Researcher: A phenylalanine on one of the target's helices has a whole cluster of binder side chains gathered around it. The target is a DUF7793 domain-containing protein from Bizionia: MNALILNKLDTVKFWIENDILFCKFNQLDYYFSEDEARFFLTKIEKLTKGNPMPCVIDARQFVGNFSPSAAKLFTASPIIENILVHAFIADTFNVKLLIGSFIRIFGQKAHMQIFNTPETALEYCIIAKNLRDA

The starting minibinder is: MSKERIDELIEEGIEKYKDLLTEGEKEKHREILKAAMAEVVELFKVHAKEQGISPEDYDRELEDNLKLFRRNFLTFLIAAQ

The two are predicted to dock like this:
């Protein structure tokens, strides 16, 4: 916990642009504890303010790990359930296996998909946003 | 890579998380992990051909990838309980 700093995140960045939530992992060996997961969810809630929107998750630099309790927090959270779609960017074998495992186990409740490039992930999110706005 | 070695990797993973698992959960996760690792072996064959991985490196790289997969997949299975 004491290492979790709100210093604009050299390890994970969050921002909103055109009603799309962006998350980018900048460090390969990132480990999510339960406390870090709670902090992450609080940050997302403050940014989104409860508004449903699509999310782009840039996982290309992520070869990290979760505690089981952190993974459970993410997948059970109303904050995450409020996300319209999850567009993961992954272009290496290991990261695709990681994200694919997550989707296999948790993806029945949500619209989740892996994309090789930021451009295709963004297009998927723009479509979801347009459907929300219609 | 032999079927026996894959079974060893599975048991090593289950043992690591034994304090979080009942005996029933251990058996359930063995079956799921075994099927999933068989799929990873097939995906790795395609990946290795595309990347030109040499015969000398093949088994080591496959085992490294199976160990990473095992870690993450078991974590997610436990979280979904």
């Amino acid at each position: 916990m004491n290492a979790l700093i709100l210093n604009k995140l050299d390890t994970v960045k969050f921002w909103i642009e055109n009603d799309i939530l962006f998350c980018k992992f900048n460090q390969l060996d990132y480990y999510f504890s339960e406390d870090e997961a709670r902090f992450f969810l609080t940050k997302i809630e403050k940014l989104t303010k409860g508004n449903p929107m699509p999310c782009v998750i840039d996982a290309r630099q992520f070869v990290g790990n979760f505690s089981p309790s952190a993974a459970k927090l993410f997948t059970a959270s109303p904050i995450i359930e409020n996300i319209l779609v999850h567009a993961f960017i992954a272009d290496t074998f290991n990261v695709k296996l990681l994200i694919g495992s997550f989707i296999r186990i948790f993806g029945q409740k949500a619209h989740m998909q892996i994309f090789n490039t930021p451009e295709t992930a963004l297009e998927y999110c723009i479509i979801a946003k347009n459907l929300r706005d219609a | 890579m032999s079927k026996e070695r894959i079974d060893e990797l599975i048991e090593e993973g289950i043992e690591k998380y034994k304090d979080l698992l009942t005996e029933g959960e251990k058996e359930k996760h063995r079956e799921i992990l075994k099927a999933a690792m068989a799929e990873v072996v097939e995906l790795f064959k395609v990946h290795a051909k595309e990347q030109g991985i040499s015969p000398e490196d093949y088994d080591r790289e496959l085992e490294d990838n199976l160990k990473l997969f095992r870690r993450n997949f078991l974590t997610f299975l436990i979280a979904a309980q």

Modeller: That is target F93, on a largely hydrophobic surface that includes L97, L98, F102, I105 and F106. The binder meets it with helices 2 and 3. All structures and binding outcomes here are computed, with no affinity measurements behind them.

Researcher: Binder F73, in helix 3, lies against target S101, R104 and I105. What does F73H do?

Modeller: Predicted affinity rises, and this variant becomes the current lead. Histidine gives up R104 but stays against S101 and I105, and it hydrogen-bonds to S101. A ring with polar nitrogens probably suits the serine hydroxyl better.

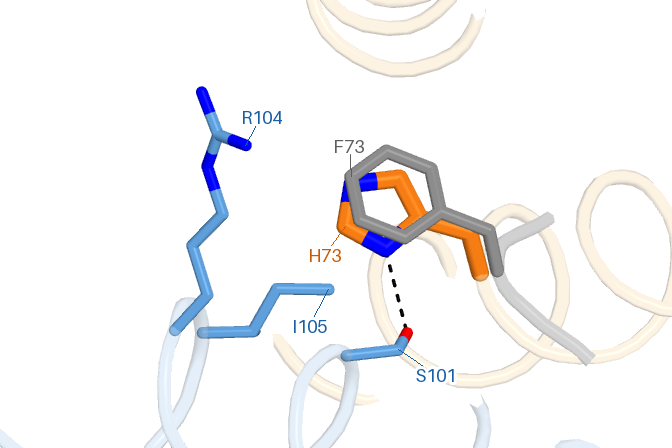
F73H beside S101, R104 and I105, with the old side chain gray, the new one orange and target residues blue. The close-ups each come from a single predicted structure, whose polar contacts are dashed; the text goes by what most predictions agree on, which may be fewer bonds.

Researcher: In helix 2, V40 rests on target L97. What about V40Y?

Modeller: Computed binding goes down. Tyrosine reaches both L97 and F93, while binder N65 trades F93 for a hydrogen bond to target N94, and binder L68 loses N94. The larger ring may displace its neighbours.

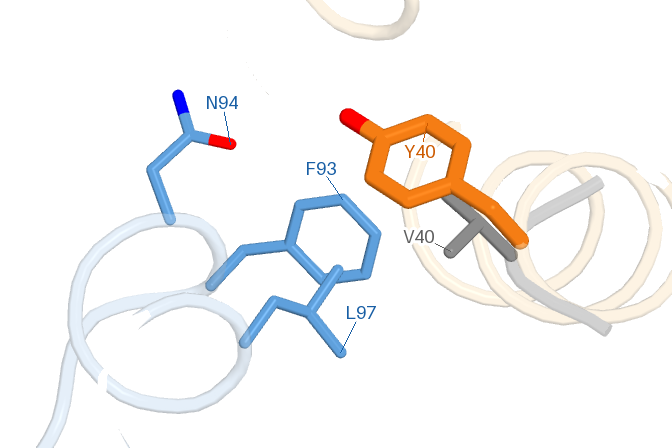
V40Y with target F93, N94 and L97.

Researcher: And N72L, where the asparagine in helix 3 touches target L98?

Modeller: It is predicted to bind more weakly. Leucine keeps L98 and adds target N65, but this spot borders a polar loop, which may favor an amide.

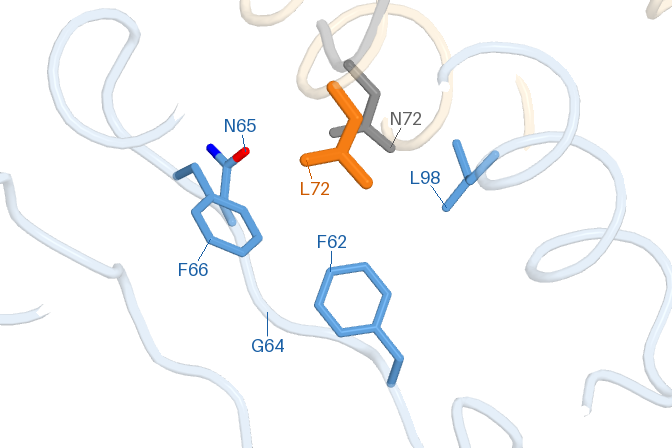
N72L near target G64, N65, F66 and L98.

Researcher: L43, in helix 2, sits against target F93. How does L43W fare?

Modeller: Predicted affinity falls sharply. Tryptophan still meets F93, and new contacts appear: binder Q51 with F93, N65 with L97 and F69 with S101. These shifts suggest that its bulk changes how the helices sit.

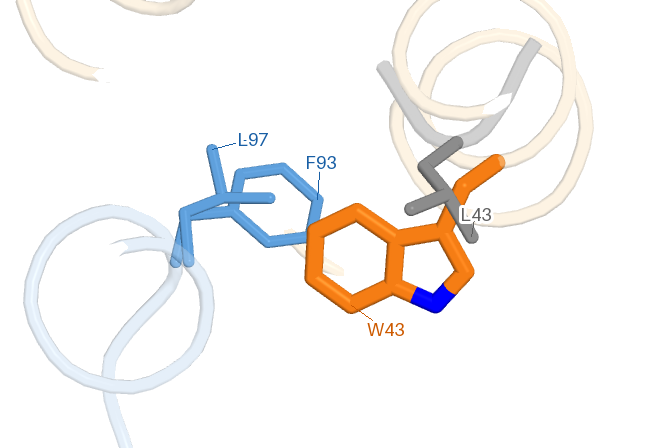
L43W with target F93 and L97.

Researcher: T75, in helix 3, contacts target F66 and P68 in the current lead. What happens with T75I?

Modeller: Computed binding goes up, so T75I joins F73H in the current lead. Isoleucine sits on P68 without gaining a partner. Replacing the hydroxyl with hydrocarbon plausibly makes a better match for the proline ring.

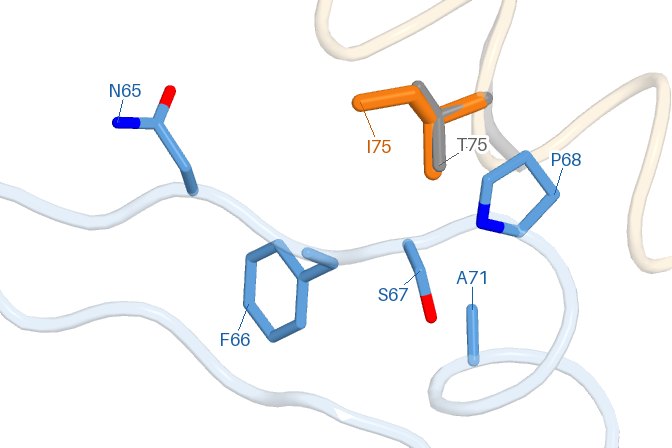
T75I near target F66, P68 and A71.

Researcher: H73 hydrogen-bonds to target S101 and leans on I105. What about H73I?

Modeller: The variant is predicted to bind more weakly. Isoleucine touches both residues but cannot make the hydrogen bond, the likely cost.

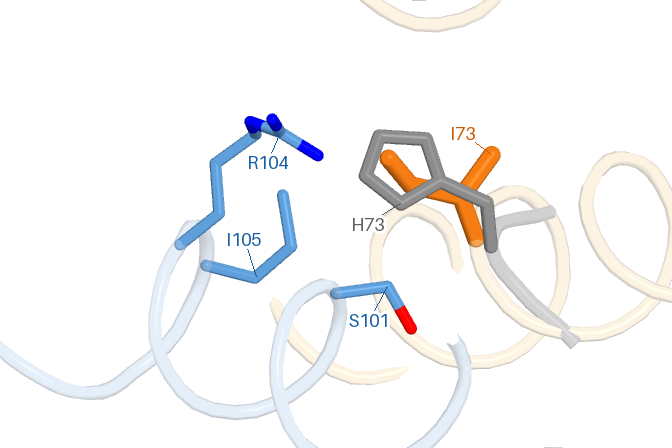
H73I with target S101, R104 and I105.

Researcher: A36, in helix 2, only grazes target R104. Does A36Y matter?

Modeller: Predicted affinity is about the same, and the alanine stays. Tyrosine lies against R104, while binder L68 loses target N94; the gain and loss may cancel.

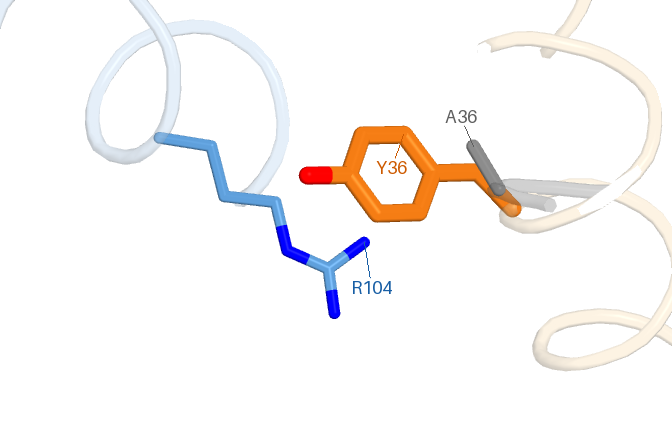
A36Y beside target R104.

Researcher: What does H73V do to the histidine's hold on target S101 and I105?

Modeller: Computed binding drops steeply. Valine scarcely reaches either, although binder F69 picks up target L97. Losing the packing as well as the hydrogen bond could explain why it does worse than isoleucine.

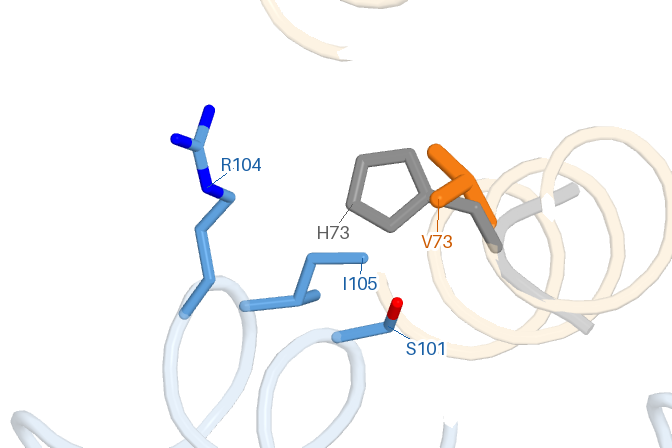
H73V with target S101, R104 and I105.

Researcher: A80, at the end of helix 3, touches target F106. And A80I?

Modeller: Predicted affinity falls. Isoleucine adds I105, but binder L68 loses target N94 and binder I78 loses P68. The extra bulk may lever the helix away.

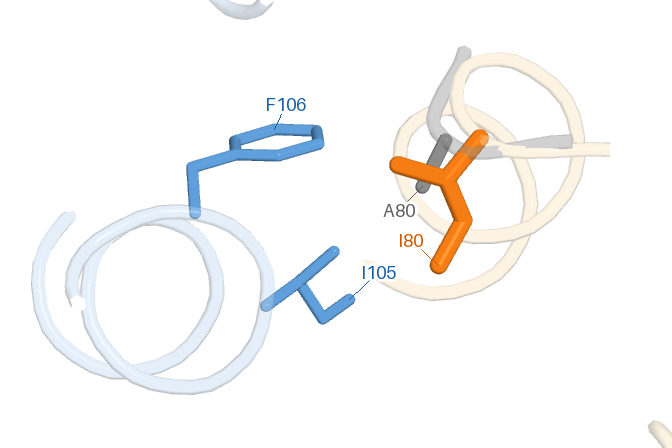
A80I with target I105 and F106.

Researcher: H73Y puts another ring where histidine meets target S101 and I105. What follows?

Modeller: Weaker binding is predicted. Tyrosine covers S101, R104 and I105, and binder F69 gains L97, but the hydrogen bond disappears. Its hydroxyl is presumably too far out to serve S101.

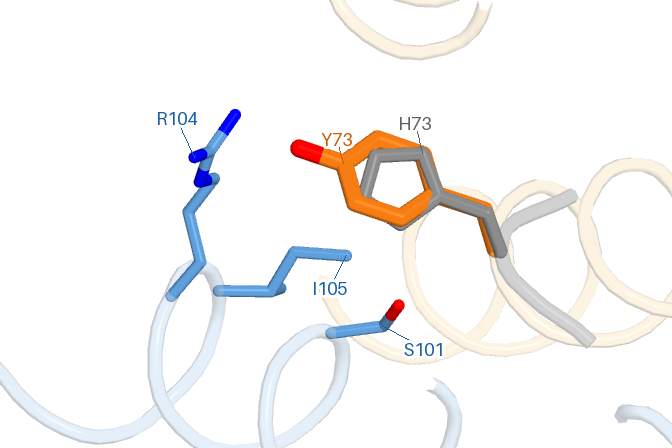
H73Y with target S101, R104 and I105.

Researcher: I14, in helix 1, has no lasting contact with the target. What about I14L?

Modeller: Computed binding hardly moves, and I14 remains. Leucine makes no steady contact either, as seems reasonable for a conservative substitution away from the interface.

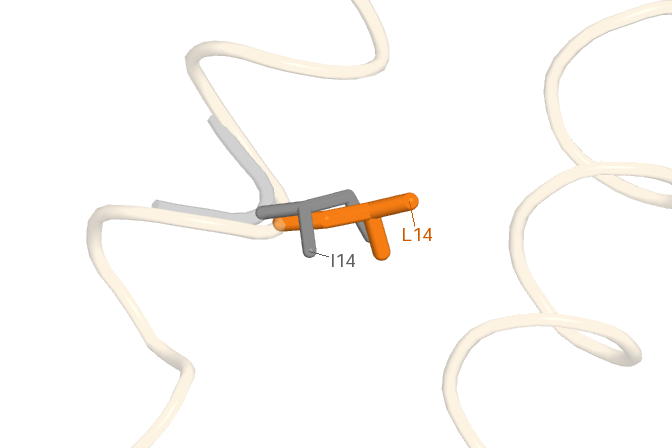
I14L, with no target residue near enough to draw.

Researcher: Binder N65, in helix 3, lies against target F93. How does N65S do?

Modeller: It is predicted to bind more tightly, and the current lead becomes N65S/F73H/T75I. Serine keeps F93 and hydrogen-bonds to target N94, while binder F69 settles on L97. The shorter polar side chain may let the helix sit closer.

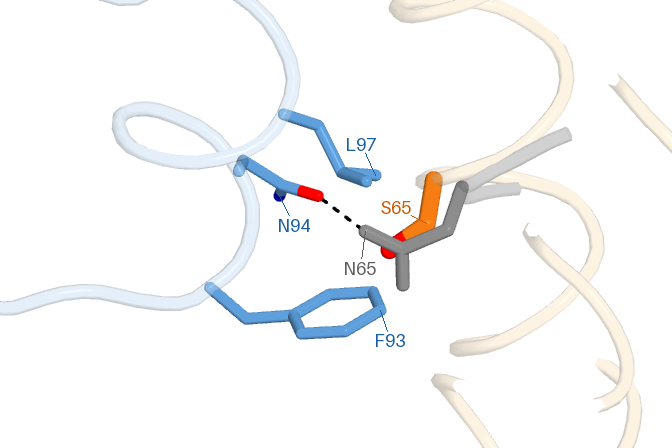
Binder N65S with target F93, N94 and L97.

Researcher: One turn along, L68 touches target N94. What does L68T change?

Modeller: Predicted affinity holds roughly level, so leucine is kept. Threonine has no persistent target contact, which suggests that the leucine's contact contributes little.

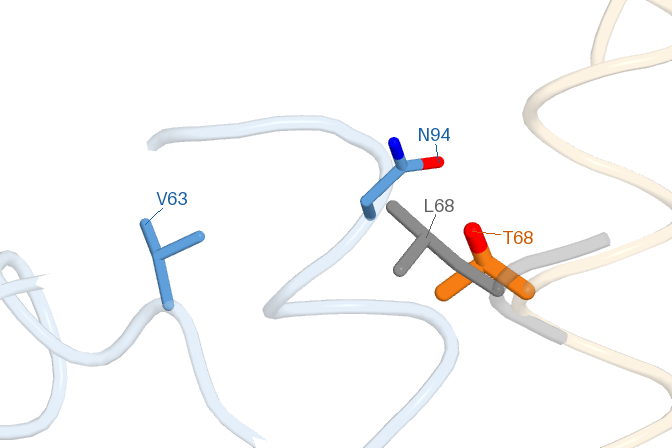
L68T near target V63 and N94.

Researcher: F76, in helix 3, nestles among target A71, L98, S101, F102, I105 and F106. What about F76M?

Modeller: Computed binding goes down. Methionine loses L98 and S101, even though binder L68 gains L98 and H73 gains R104. A slender, flexible chain probably fills this pocket less well than a ring.

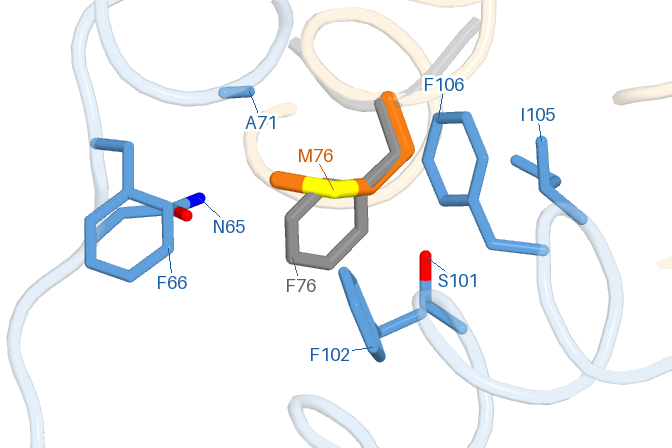
F76M among target A71, S101, F102, I105 and F106.

Researcher: And F76Y, in that same pocket?

Modeller: There is no real change in predicted affinity, and F76 stays. Tyrosine keeps the pocket contacts except L98. Binder N72 gains hydrogen bonds to target N65 and the G64 backbone, and F69 meets S101, while binder S65 loses F93 and I75 loses a contact with F66. The retained ring seems to be what counts.

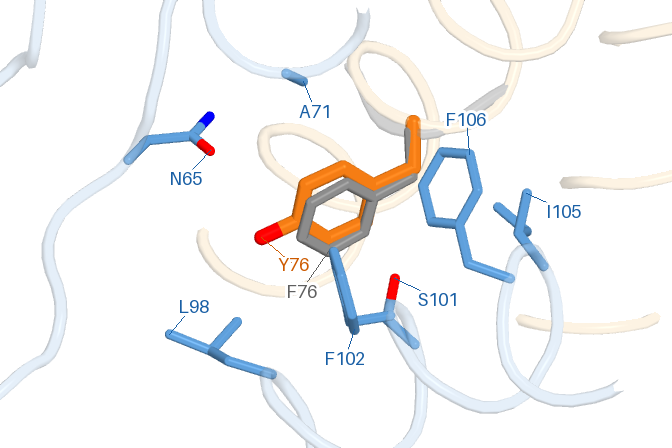
F76Y among target A71, L98, S101, F102, I105 and F106.

Researcher: A79, near the end of helix 3, rests on target A71 and K72. What happens with A79G?

Modeller: Predicted affinity falls. Glycine makes a backbone hydrogen bond to the target's T75, and binder H73 reaches R104, but the alanine's packing is gone. Binder I75 and I78 also lose P68, and F76 loses F106. Removing the methyl group probably loosens this end of the helix.

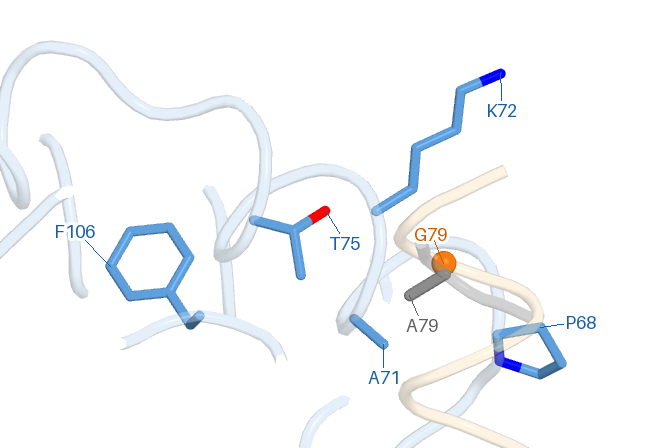
A79G near target P68, A71, K72 and T75.

Researcher: E39, in helix 2, forms a salt bridge with target R104. How does E39S fare?

Modeller: It is predicted to bind about as well, and the current lead is unchanged. Serine has no steady target contact, and binder F69 loses L97. Water may compete with the salt bridge, leaving it little net value.

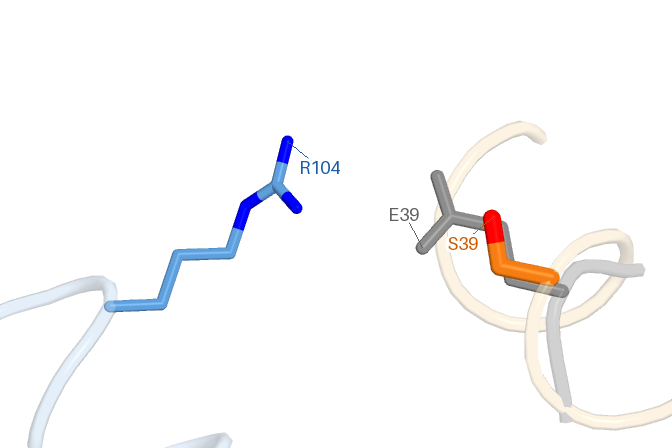
E39S beside target R104.

Researcher: What if L68R replaces the leucine that touches target N94?

Modeller: Computed binding stays much the same, and the substitution is not carried forward. Arginine also lies against N94. Together with threonine, it suggests a tolerant position.

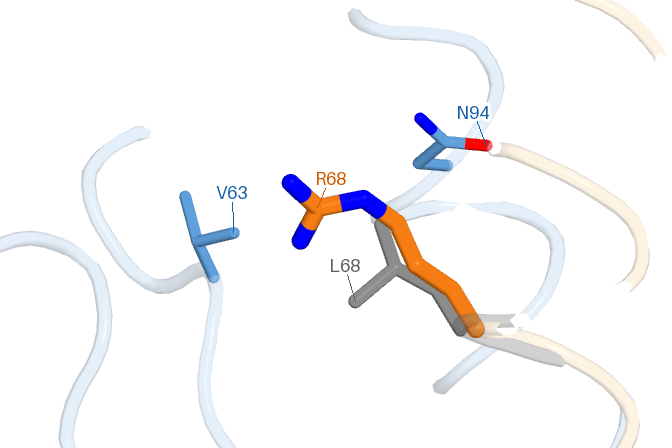
L68R near target V63 and N94.

Researcher: Which design comes out best overall?

Modeller: N65S/F73H/T75I, which is predicted to bind far more tightly than the start, with a confidently modelled interface. Its sequence is: MSKERIDELIEEGIEKYKDLLTEGEKEKHREILKAAMAEVVELFKVHAKEQGISPEDYDRELEDSLKLFRRNHLIFLIAAQ

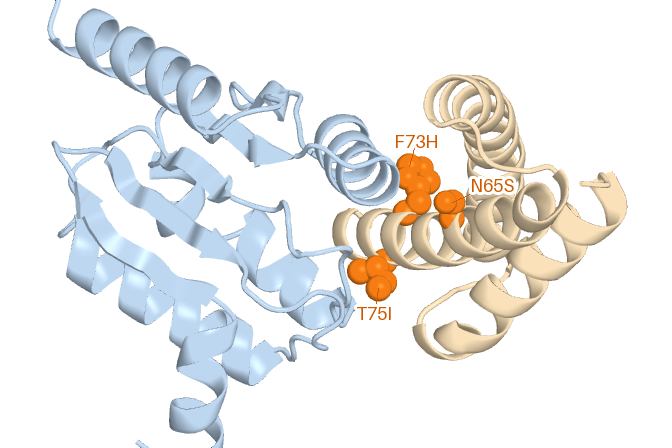
The final complex, with the target pale blue, the binder pale orange and the side chains that differ from the start as orange spheres.

Researcher: So what does this target want from a binder?

Modeller: The predictions favor an aromatic ring at binder position 76, in the pocket lined by target F102, I105 and F106, and isoleucine at 75 against target P68. They favor well-placed polar groups alongside: histidine at 73 for target S101, serine at 65 for N94, and asparagine over leucine at 72. Alanine is preferred to glycine at 79 and to isoleucine at 80.

Around target F93 and L97, the predictions favor keeping valine at binder 40 and leucine at 43, while positions 14, 36, 39 and 68 tolerate the substitutions tried. They argue against large rings at 40 and 43, and against giving up the hydrogen bond at 73, especially for a side chain too short to pack.